# Fitting a minibinder to a DUF995 domain-containing protein

A protein surface that mixes charged side chains, nonpolar patches and exposed backbone poses a chemical problem: a binder must cover the greasy parts while giving partners to the polar groups it shields from water. Here that surface is formed by strands and loops of a DUF995 domain-containing protein from Pseudoruegeria, and the binder is a helical protein of 65 residues. All structures and binding effects are computed estimates, untested by experiment.

Target sequence: MKAILAAVLALAPATGFAAEWKTLGENEILAVLAGASVEYIAARQEFLSSGDTIWDTGEKQLGHWTVNGGKYCSQWPPSSEITCYTVEQMVEDESRIRFTDPQGKVSNGRITGRK

Starting binder: SDEERSRLAQQWLREARNFDESERAEIKRLYEEFSERAKRSRSPRYQRAFRYLKEIYEELKRLSQ

Each mutant makes one substitution in the best design so far and is compared with that design.

## 1. A to T at position 49

The binder's A49, in helix 3, has no steady contact with the target. Is threonine an upgrade for binding?

Yes, it is a predicted upgrade, and it is carried forward. T49 grazes the target's A42, while the binder's W12 loses a hydrogen bond to the backbone of target Y40. Threonine may fill spare room, though so light a contact hardly explains the gain.

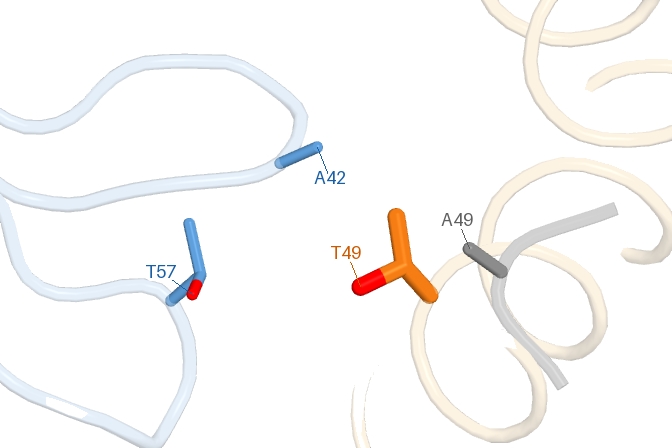
A to T at position 49 beside target A42 and T57, with the old side chain gray, the new one orange and target residues blue. In every panel, a dashed line is a polar contact in that particular model; the text counts only contacts that most of the models share.

## 2. I to Q at position 56

In helix 3, the binder's I56 just brushes the target's I41. Does glutamine make this a weaker binder?

Yes, much weaker by prediction, so I56 stays. The mutant cannot be placed reliably on the target. With so little direct contact at stake, isoleucine may matter for nonpolar packing within the binder, which a polar amide could unsettle.

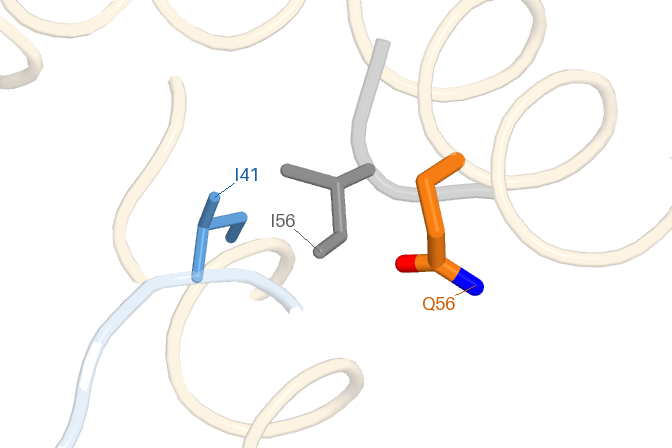
I to Q at position 56, with target I41.

## 3. S to R at position 6

The binder's S6, in helix 1, makes no lasting target contact. Could arginine weaken the interaction?

That is unlikely, as predicted binding stays similar. Arginine finds no steady partner either, which probably explains why its size and charge matter little. S6 is retained.

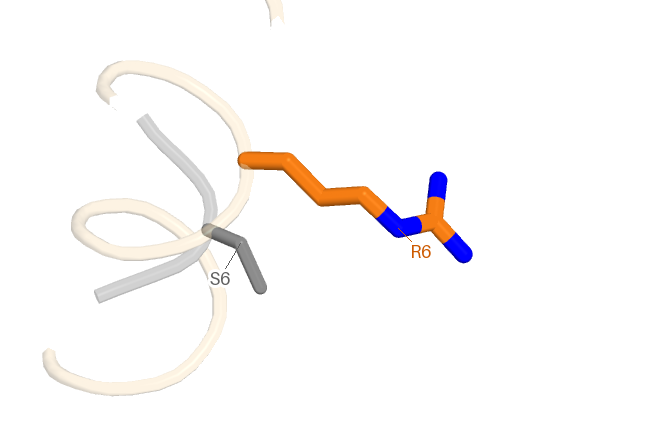
S to R at position 6, with no target residue near enough to draw.

## 4. R to Q at position 29

The binder's R29, in helix 2, lies against target K105 despite their like charges and hydrogen-bonds to the backbone of target V106. Is glutamine expected to enhance or reduce affinity?

It is expected to reduce it, so R29 stays. Q29 still touches K105 but loses the bond to V106, while the binder's W12 regains its bond to target Y40. Easing the repulsion apparently does not repay a polar contact lost here without a local replacement.

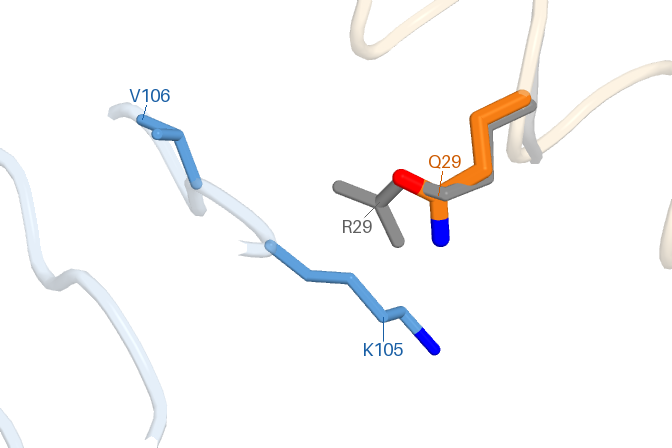
R to Q at position 29, with target K105 and V106.

## 5. E to G at position 26

From helix 2, the binder's E26 rests on target I41 and S107 and hydrogen-bonds to both the backbone and side chain of target N108. What happens to binding with glycine?

It is predicted to fall sharply, and E26 stays. No dependable bound arrangement emerges. Glycine removes the side chain that makes these contacts, and its flexibility may also loosen the helix.

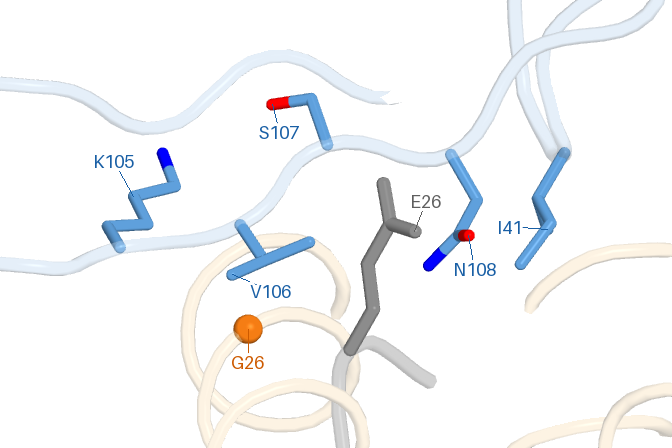
E to G at position 26, with target I41 and K105 through N108.

## 6. Y to F at position 46

The binder's Y46, in helix 3, has no consistent contact with the target. How does phenylalanine rate as a modification?

It is predicted to be highly beneficial, and the mutant becomes the best design so far. F46 settles against target T57 and E59. The binder's F34 also gains packing with target A42 and T57, and its R37 hydrogen-bonds to T57. Removing a hydroxyl that is costly to bury may let this side of the binder close onto the target's loops.

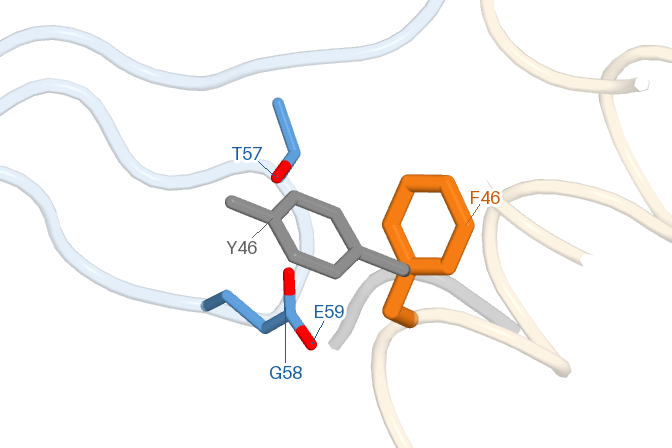
Y to F at position 46, with the old binder laid onto the new pose beside target T57, G58 and E59.

## 7. I to V at position 27

The binder's I27, in helix 2, sits against target I41. Is valine an upgrade over the best design so far?

Yes, modeled binding improves, and V27 is kept. It still meets I41, so the contacts do not explain the gain. A slightly smaller nonpolar side chain may simply fit more comfortably.

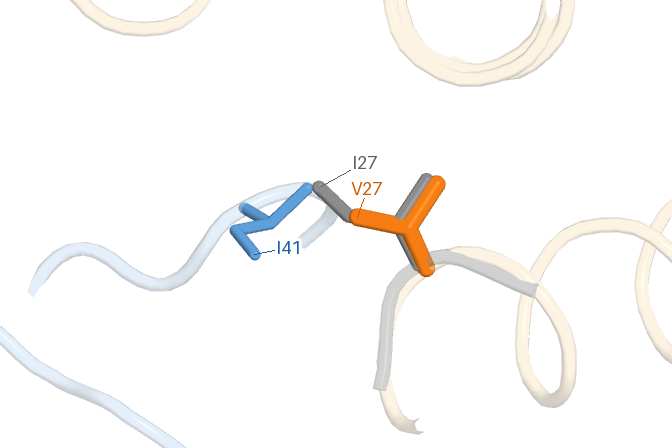
I to V at position 27, with target I41.

## 8. S to N at position 43

S43, in a binder loop, hydrogen-bonds to the backbone of target G58 and leans on target E59. Does asparagine make the binder weaker?

No, predicted binding is essentially unchanged, and S43 remains. N43 keeps the E59 contact without the hydrogen bond, suggesting that this bond adds little, perhaps because water can replace it.

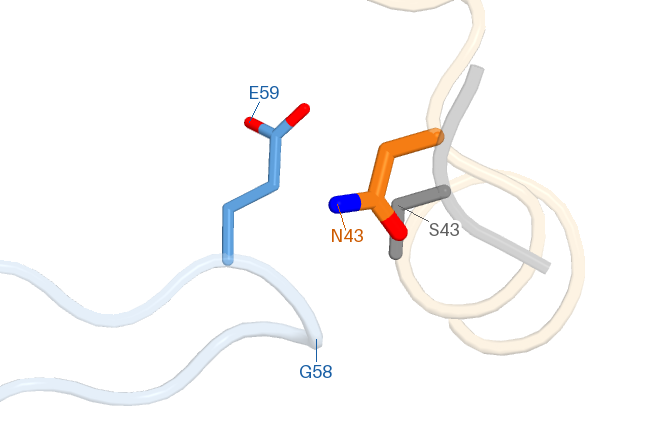
S to N at position 43, with target G58 and E59.

## 9. R to I at position 5

The binder's R5, in helix 1, hydrogen-bonds to the backbone of target T57 in the starting design but now only skims target D56. Could isoleucine weaken the interaction?

Yes, it is predicted to weaken it, so R5 stays. I5 has no steady target contact. The mutant may lose a loose attraction to the acidic D56, though the contacts give little evidence.

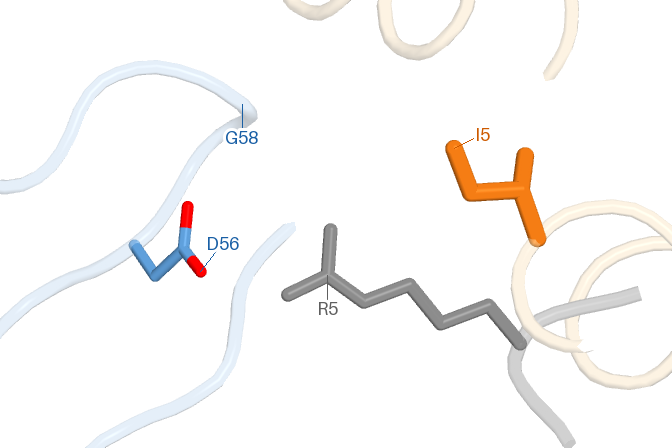
R to I at position 5, with target D56 and G58.

## 10. L to A at position 8

In helix 1, the binder's L8 presses against target E39. Is alanine expected to be affinity-enhancing or affinity-reducing?

It is expected to be enhancing, and it is carried forward. A8 still touches E39, while the binder's Q11 now reaches target R110 and its W12 reaches target R96 and G109. Less bulk plausibly lets helix 1 sit closer to the strands.

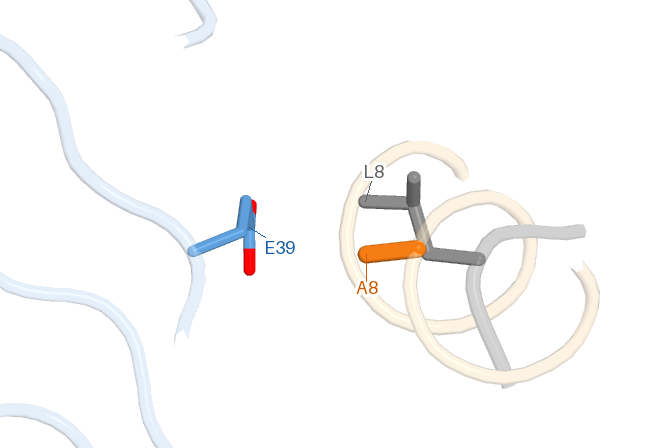
L to A at position 8, with target E39.

## 11. L to F at position 30

The binder's L30, in helix 2, contacts target I41. What happens to binding in the phenylalanine mutant?

It is predicted to go down, so L30 stays. F30 touches target I41, A42 and W55, and the binder's F19 and E26 gain packing with target I41 and N108, respectively. However, the binder's Q11 and W12 lose the contacts that came with A8. The ring may win local contact at the expense of helix 1.

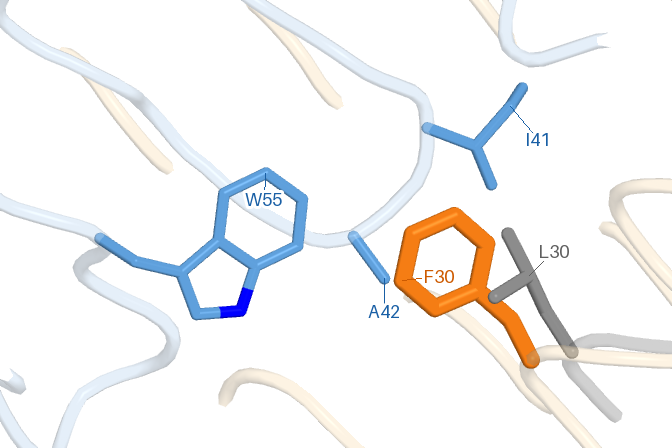
L to F at position 30, with target I41, A42 and W55.

## 12. W to F at position 12

The binder's W12, in helix 1, spreads across target Y40, I41, R96, N108 and G109 and hydrogen-bonds to the Y40 backbone. How does phenylalanine rate here?

It is very harmful to predicted binding, and W12 stays. The mutant has no convincing placement on the target. Phenylalanine is aromatic but smaller and lacks the indole NH, so it probably sacrifices both coverage and the hydrogen bond.

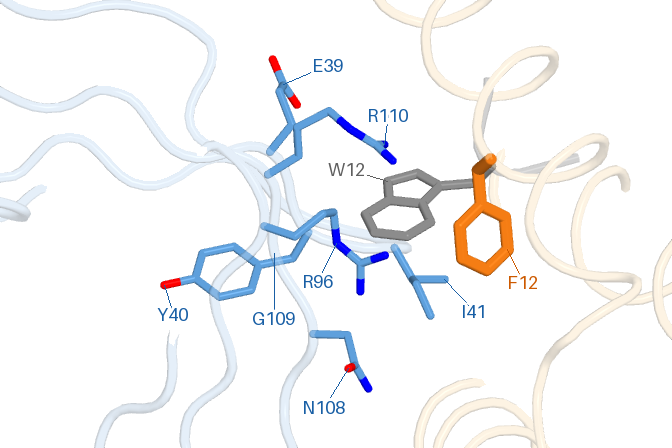
W to F at position 12, with the mutant laid onto the earlier design's pose among target residues including Y40, I41, R96, N108 and G109.

## 13. E to W at position 26

The binder's E26 still touches target I41 and S107 and hydrogen-bonds to target N108. Is tryptophan an upgrade?

No, it is a predicted downgrade, and E26 remains. W26 covers target Y40, I41, S107 and N108 but forms no hydrogen bonds to them. The binder's F19 and I56 gain packing with I41, while its S22, E23 and V27 lose packing with target V106, N108 and I41, respectively. Bulk seems to preserve an interface better than glycine does, without replacing glutamate's polar fit.

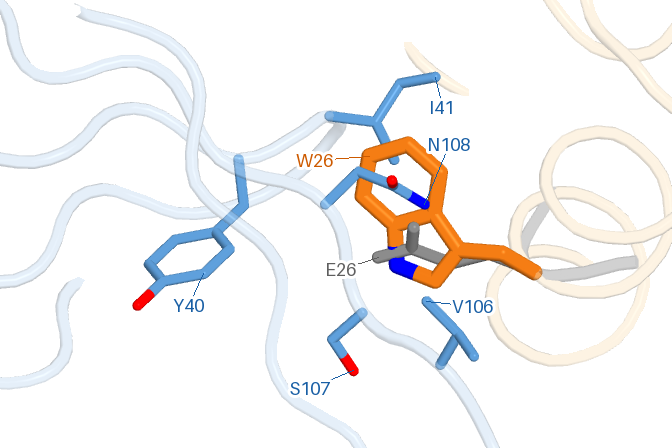
E to W at position 26, with target Y40, I41, V106, S107 and N108.

## 14. E to K at position 4

The binder's E4, in helix 1, forms a salt bridge with target R44. Does lysine make this a weaker binder?

No, computed binding is about the same, and E4 is retained. K4 puts a positive charge near R44 with no evident penalty. Near the binder's end, flexibility and water may soften both attraction and repulsion.

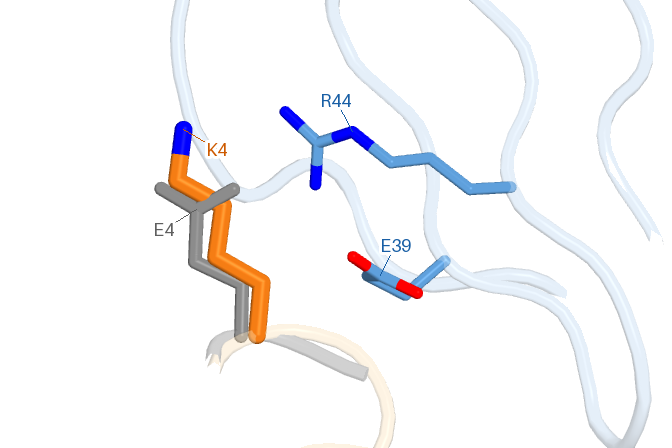
E to K at position 4, with target E39 and R44.

## 15. R to Y at position 29

The binder's R29 still lies along target K105 and bonds to the backbone of target V106. Could tyrosine weaken the interaction?

Probably not, as binding is expected to stay similar, and R29 remains. Y29 gives up the V106 bond but both touches and hydrogen-bonds to K105. That replacement may be why tyrosine is tolerated where glutamine is not.

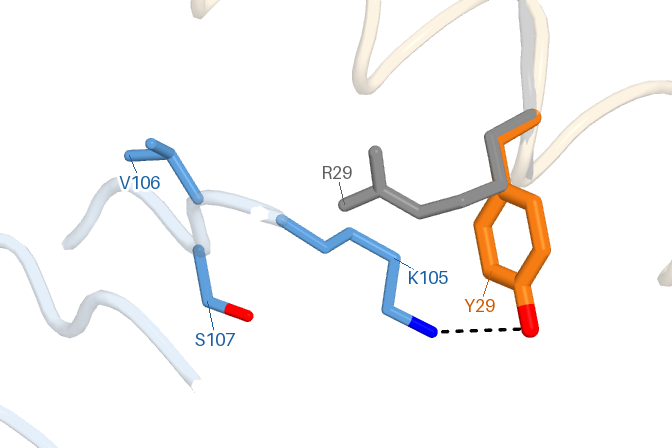
R to Y at position 29, with target K105, V106 and S107.

## 16. W to M at position 12

The binder's W12 bonds to the backbone of target Y40 and covers target Y40, I41, R96, N108 and G109. Is methionine expected to enhance or reduce affinity?

It is expected to reduce it greatly, so W12 stays. No reliable complex emerges. Like phenylalanine, methionine lacks the indole's breadth and hydrogen-bond donor, suggesting that nonpolar character alone is not enough.

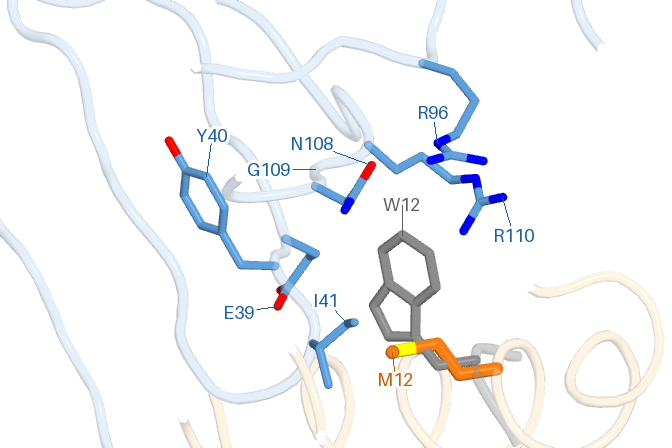
W to M at position 12, with the mutant laid onto the earlier design's pose among target residues including Y40, I41, R96, N108 and G109.

## What the predictions favor

The best design overall combines A to T at position 49, Y to F at position 46, I to V at position 27 and L to A at position 8. Its interface is modeled with confidence, and its predicted binding is far better than the starting binder's.

Final binder: SDEERSRAAQQWLREARNFDESERAEVKRLYEEFSERAKRSRSPRFQRTFRYLKEIYEELKRLSQ

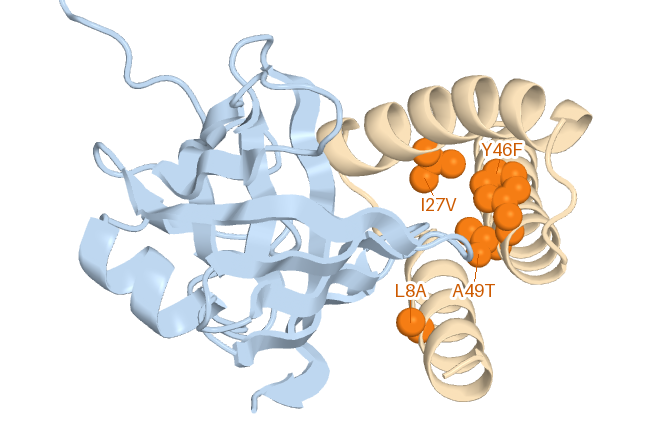
The final complex, with the target pale blue, the binder pale orange and side chains that differ from the start as orange spheres.

The predictions favor a binder that pairs packing with hydrogen bonds to the target's strands: tryptophan at position 12 for target Y40, and glutamate at 26 for target N108. Around target I41, they favor aliphatic side chains, namely the binder's V27, L30 and I56. A small alanine at position 8 appears to let helix 1 approach.

Against the target's loops, they favor phenylalanine at 46 and threonine at 49, which in the final model touches target A42 and T57 and bonds to the T57 backbone. Arginine is preferred to isoleucine at 5, and position 29 suits a long side chain that reaches a hydrogen-bond partner. Positions 4, 6 and 43 tolerate the substitutions tried.

The predictions argue against shrinking the binder's W12, stripping the hydrogen-bonding side chain from position 26, putting a polar amide at 56, or adding aromatic bulk at 26 or 30, where new contacts come with losses elsewhere.